# A minibinder against the S-fimbrial subunit SfaA

The target is the S-fimbrial protein subunit SfaA from Gammaproteobacteria.

Target sequence: MKKLAIAVSLATVLGSVNLAQAVSTGTITFNGELTANTCDVSVNGQGANATVVLPTVGTNQLTAAGQTAGRTNFNMALTNCSGTLQTASAYFEAGSSVDLATGRLKNTTGTATLVALQLRDGSSASQAVIKVGNSSQRRDTTYLDVASGSAVLPYEVEYYANGLTTAGTVVSSVVYSIQYM

Starting binder: MIEIELEKKKDKDGNPVYYLMLRGDGLESPMYVLDDGNDENIIEQLEQGIKVFLAVLKKKIEKEKKQ

The two are predicted to dock like this:
């Protein structure tokens, strides 16, 4: 009896079944690419996985939403880039440490409150804010020349206040990948 | 030739910044360090940028000599 009921769900069974009343259906198409063209990556000379330490700053610099402090560079060294690569940029991935609504990194395990981390493009004069996890990073980032086989991609991280901050530690992380044009 | 240029200027929004441009063997690395008055942090950022650039440059030159 149970198998027959299950088989009737499958039954559609005895061939294709016209269940016009069943449910709304649709197709999601996933397009992607695997490429053989990559570079080796080292962040601040620490290899692919790195720790970036921000300076200690006083909460008196971070008392209202939108204030920033402690801007700190980190540099991604690209080496041994494969022969047909032209330009490259980092892509900072969505993840549990990312606030997708703002594009900033959360203070995940640190004790300070109302503080986030903001990333910026360090190679441009505008030092534009990077919206972490947002696909706008494919178009709105600076791509640096890797055709010679090497590049240095400069980025910045800073404290960002969501309001009157409290003293404590700030700890976050982000997964990155390198995107190529 | 290895070239290092360091210039205090203003960014797009008028904030004071140190502009560091590093060049060598076809490699160029521009970076900006905000002058927020924390001189120790500013120096650390400049040092770190130069160290990373030189490490990349050294690897590039070594690879070219082996070819």
């Amino acid at each position: 009896m149970k198998k027959l009921a299950i088989a009737v769900s499958l039954a559609t069974v005895l061939g294709s079944v016209n269940l016009a009343q069943a449910v709304s259906t649709g197709t999601i198409t996933f397009n992607g690419e695997l490429t053989a063209n990559t570079c080796d990556v080292s962040v601040n000379g620490q290899g692919a996985n790195a720790t970036v330490v921000l300076p200690t700053v006083g909460t008196n610099q971070l008392t209202a939403a939108g204030q920033t402090a402690g801007r700190t560079n980190f540099n991604m060294a690209l080496t041994n880039c494969s022969g047909t690569l032209q330009t490259a940029s980092a892509y900072f991935e969505a993840g549990s440490s990312v606030d997708l609504a703002t594009g900033r990194l959360k203070n995940t395990t640190g004790t300070a409150t109302l503080v986030a981390l903001q990333l910026r493009d360090g190679s441009s004069a505008s030092q534009a804010v990077i919206k972490v996890g947002n696909s706008s990073q494919r178009r709105d980032t600076t791509y640096l020349d890797v055709a010679s086989g090497s590049a240095v991609l400069p980025y910045e991280v800073e404290y960002y206040a969501n309001g009157l901050t409290t003293a404590g530690t700030v700890v976050s992380s982000v997964v990155y990948s390198i995107q190529y044009m | 030739m290895i070239e290092i240029e360091l210039e205090k200027k203003k960014d797009k929004d008028g904030n004071p910044v140190y502009y560091l441009m590093l060049r060598g063997d076809g490699l160029e690395s521009p970076m900006y360090v905000l002058d927020d008055g924390n001189d120790e942090n500013i120096i650390e950022q400049l040092e770190q940028g130069i160290k990373v650039f030189l490490a990349v440059l050294k690897k590039k030159i070594e690879k070219e000599k082996k070819q």

The structures and outcomes here are all computed predictions, with no affinity measurements behind them.

## The third strand and the helix

The first variant is Y32K, in the binder's third strand. Y32 hydrogen-bonds through its backbone to target N73 and rests against S124, A125 and Q127. The calculation disfavors the change and finds no reliable bound arrangement. Lysine can offer the same backbone bond, so the likely loss is the broad aromatic face.

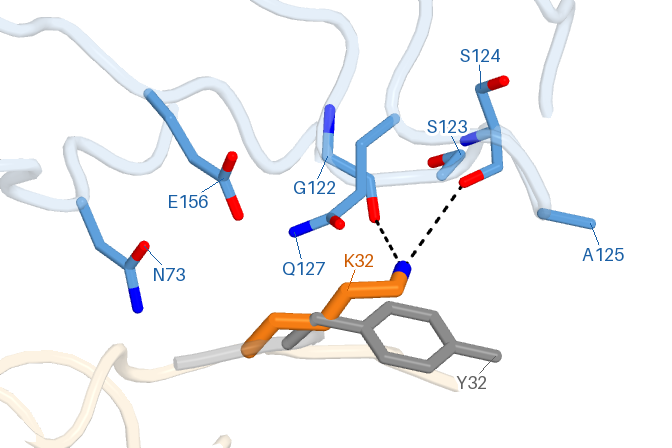
Y32K near target N73, A125 and Q127, with the old side chain gray, the new one orange and target residues blue. The close-ups each come from a single predicted structure, whose polar contacts are dashed; the text counts only contacts that most of the models share.

V52I/V56F enlarges two valines on the binder's helix. V52 touches target N44, N75 and V152, while V56 meets A77, T79 and V152. The pair is strongly disfavored, and its position on the target becomes uncertain. Extra bulk may hold the helix away from the target's strands.

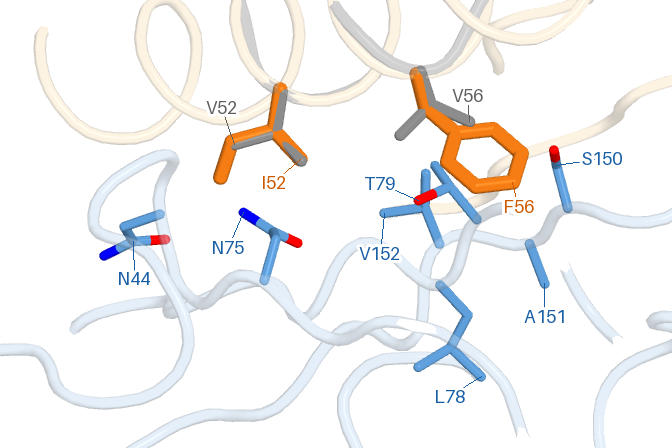
V52I/V56F laid onto the earlier pose, beside target N44, N75, T79 and V152.

Q45N shortens a helix residue that touches target T72 and N73 and hydrogen-bonds to the N73 backbone. Favored by the calculation, it becomes the working design. N45 keeps those contacts and adds a bond to the backbone of target R71. The shorter amide apparently fits this stretch of main chain better, with less flexibility to give up.

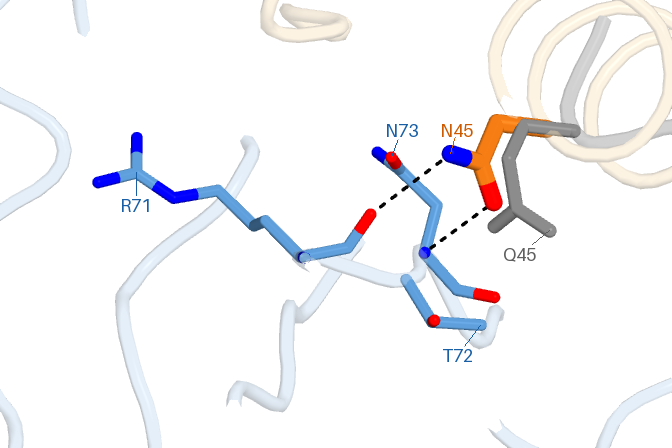
Q45N beside target R71, T72 and N73.

## The strands and the loop at position 12

D11S/V33S alters the binder's first and third strands, where D11 grazes target A125 and Q127, and V33 grazes N73. The calculation strongly disfavors it, yielding no trustworthy pose. Such faint contacts hardly explain the result, though losing valine, a good strand former, might weaken the binder's own fold.

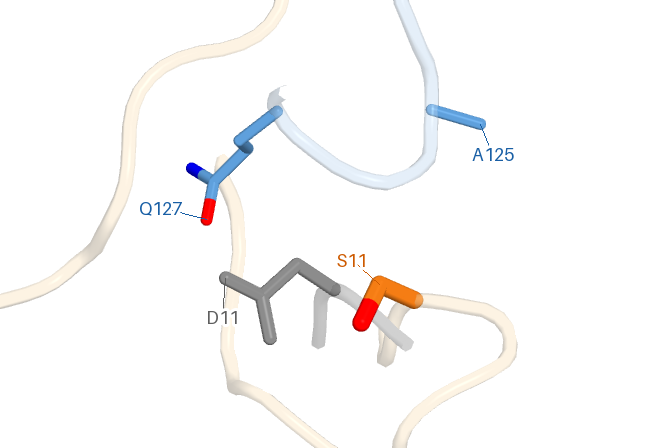
D11S near target A125 and Q127.

K12E/P30K reverses the charge of a binder loop residue touching target S126, and replaces a strand proline lying loosely by G122, S123 and P154. This variant is favored and carried forward. E12 now reaches A125 as well, while K30 stays peripheral. Binder M31 loses contact with N73, and Y32 loses its S123 contact and a backbone bond to G122. The contacts offer no clear explanation, and neither change can be credited alone.

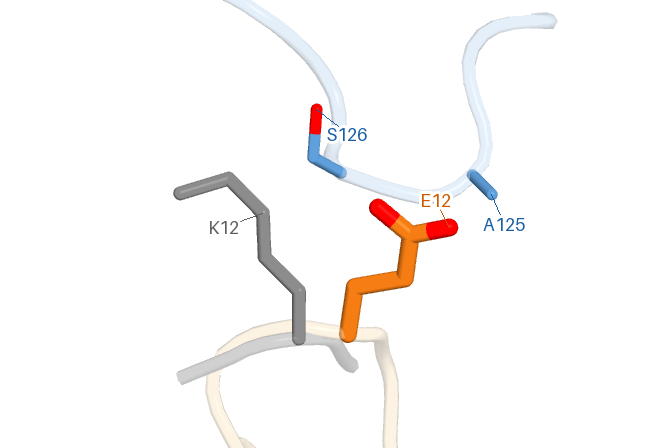
K12E beside target A125 and S126.

## Nonpolar contacts along strand and helix

Y32A/V52I removes the binder's ring from target A125 and Q127 and enlarges the valine now touching N44, N75, A77 and V152. The result is strongly disfavored, with no dependable placement. Either lost ring contact or crowding beneath the helix could be responsible.

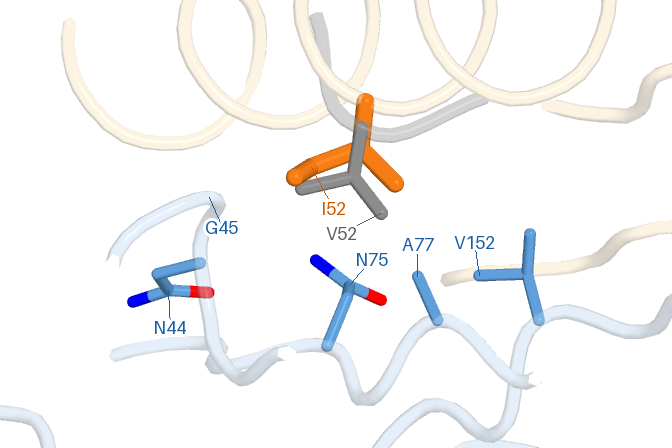
V52I laid onto the earlier pose, among target N44, N75, A77 and V152.

V52I/V56P replaces both helix valines that flank target V152. This too is strongly disfavored, and no convincing complex emerges. Proline lacks the backbone hydrogen a helix needs and may distort it. V52I is common to several poor variants, but is never tested alone.

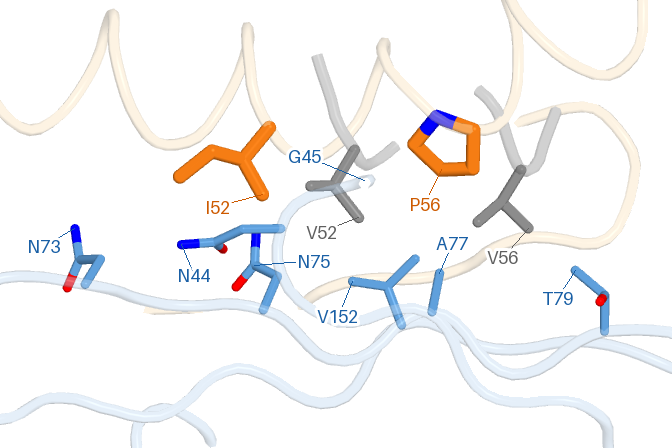
V52I/V56P facing target N75, A77, T79 and V152.

L27G/L34I changes third-strand leucines that lie against target S150 and R71, respectively. The calculation disfavors it by a wide margin and cannot place the binder reliably. Glycine removes a side chain and loosens the strand, while isoleucine branches closer to the backbone than leucine; either could spoil the fit.

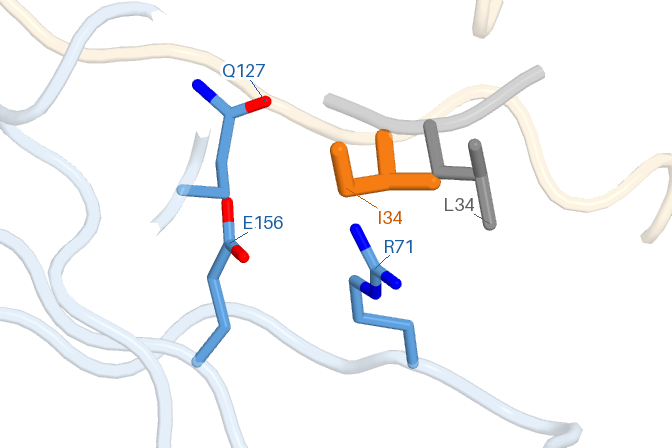
L34I near target R71, Q127 and E156.

V56I/K63N lengthens the helix valine touching target A77, T79 and V152, and shortens a lysine that brushes N80. It is strongly disfavored. I56 keeps A77 and T79 but loses V152, and N63 has no lasting contact. Binder M31 regains N73, yet K59 leaves T79 and Q48 loses hydrogen bonds to N75 and the N73 backbone. Losses spread along the helix suggest that it sits differently, perhaps because of the larger residue at 56.

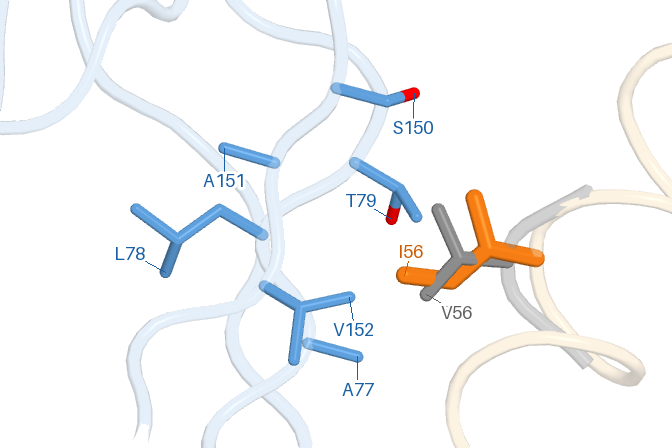
V56I beside target A77, T79 and V152.

## Position 32 and the ends of the helix contact

Y32F/K59V removes the hydroxyl from the binder's ring beside target A125 and Q127, and replaces a helix lysine touching T79. The calculation is essentially indifferent, so the working design stays. F32 reproduces the tyrosine's contacts and V59 still meets T79, although binder Q48 loses its hydrogen bonds to N44, N73 and N75. The hydroxyl appears dispensable.

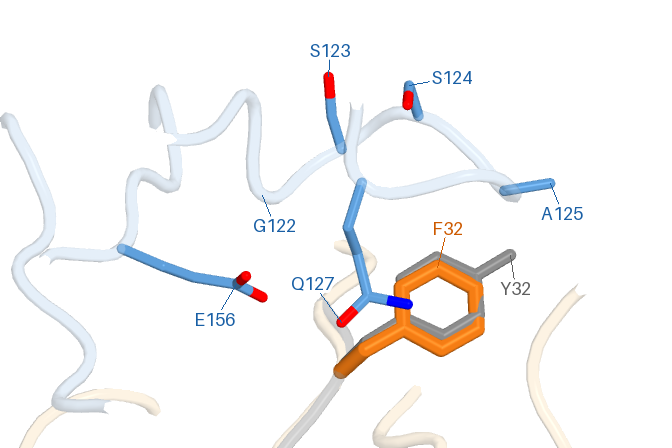
Y32F near target S124, A125 and Q127.

E12L/Y32E makes the binder's loop contact with target A125 and S126 nonpolar, and puts an acid in place of the ring beside A125 and Q127. The variant is strongly disfavored, leaving the pose unresolved. Ring loss again accompanies a poor outcome, and glutamate might be repelled by nearby target E156, but E12L may also contribute.

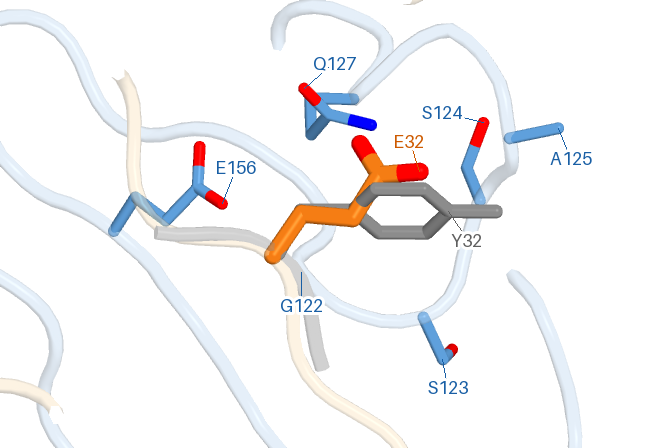
Y32E laid onto the earlier pose, near target A125, Q127 and E156.

N41H/K59Q acts toward opposite ends of the binder's helix. N41 touches target P55 and hydrogen-bonds to the R71 backbone, while K59 rests on T79. The calculation favors the pair, which joins the working design. H41 spreads across P55, G70 and T72 and bonds to T72 instead of R71. Q59 keeps T79 and adds a hydrogen bond to N80. Binder K63 also bonds to N80 and D11 to Q127, while N45 leaves T72. Better anchoring at both ends is a plausible reason.

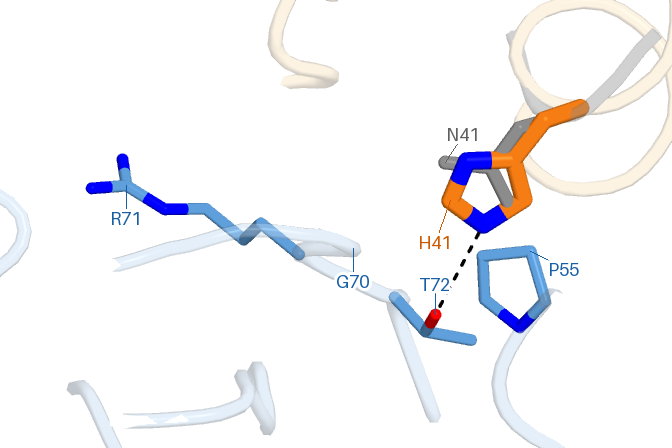
N41H among target P55, G70, R71 and T72.

## Around target V152 and N73

S29L/Y32F replaces a third-strand serine that only skims target V152, and again takes the hydroxyl off the ring beside A125 and Q127. It is favored, and both changes are kept. L29 settles against V152 and P154 and F32 preserves the ring's contacts, though binder D11 loses its bond to Q127 and V52 leaves A77. Since Y32F appeared in a neutral variant earlier, leucine covering this nonpolar patch is the likelier source of the gain.

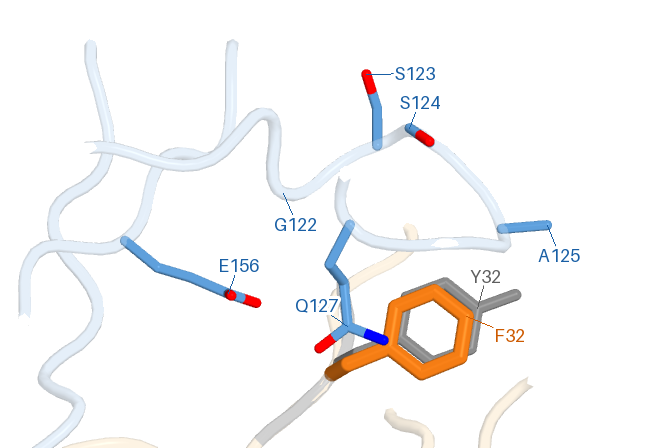
Y32F beside target S124, A125 and Q127.

E28Q/N45Y neutralizes a binder glutamate at the fringe of target V152 and replaces the asparagine bonded to the N73 backbone. The calculation strongly disfavors it and settles on no credible pose. Tyrosine probably cannot fit where a small amide meets the main chain, although E28Q is not ruled out.

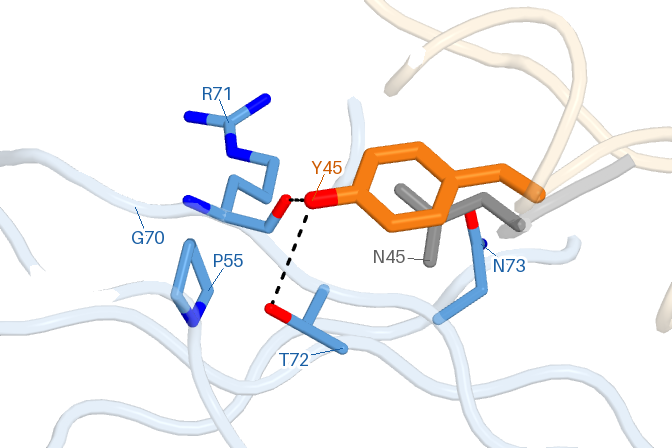
N45Y near target R71, T72 and N73.

L27R/E28Q puts a charge on the binder position lying against target S150 and A151, and again neutralizes the glutamate by V152. This variant is heavily disfavored. R27 trades nonpolar contact for hydrogen bonds to S150 and the S148 backbone, and Q28 has no persistent partner. Binder Q48 regains its bond to N44 and V52 regains A77, but V56 and Q59 both lose T79. The new bonds apparently fail to repay the lost packing, though E28Q may share the blame.

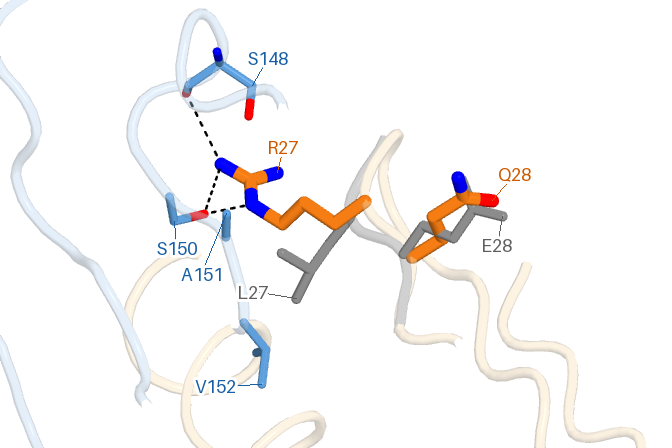
L27R/E28Q near target S148, S150, A151 and V152.

## What SfaA asks of a binder

The best design overall carries K12E/S29L/P30K/Y32F/N41H/Q45N/K59Q. The calculation favors it strongly over the start and models its interface with confidence.

Final binder: MIEIELEKKKDEDGNPVYYLMLRGDGLELKMFVLDDGNDEHIIENLEQGIKVFLAVLKQKIEKEKKQ

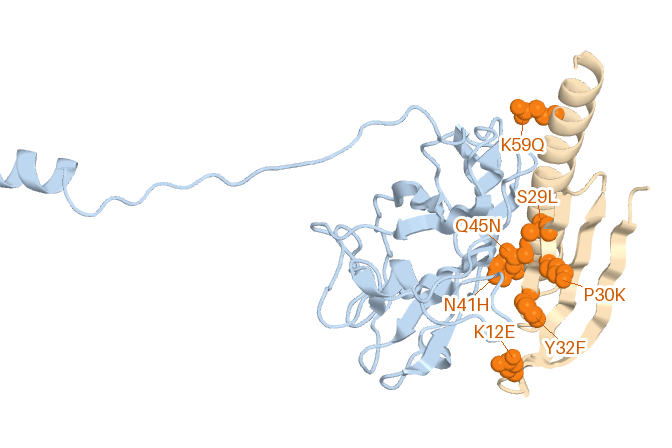
The final complex, with the target pale blue, the binder pale orange and side chains that differ from the start as orange spheres.

The predictions favor a strand and a helix sharing the interface. On the binder's strand, they favor leucines at 27 and 29 over target S150, A151, V152 and P154, with M31 by N73 and L34 against R71. Position 32 suits an aromatic ring, either phenylalanine or tyrosine, beside A125 and Q127, with its backbone bonded to N73.

On the helix, they favor compact valines at 52 and 56 around target V152, flanked by polar side chains. Binder H41 bonds to T72, a short amide at 45 bonds to the N73 backbone, Q59 and K63 bond to N80, and K60 bonds to S148.

Disfavored variants remove the ring at 32, put bulk at 45, 52 or 56, introduce proline at 56, or replace L27 with glycine or arginine. Those containing E28Q or D11S/V33S also fare poorly, despite faint contacts at these positions. Only Y32K and Q45N are tested singly, so the other preferences are inferred from paired changes.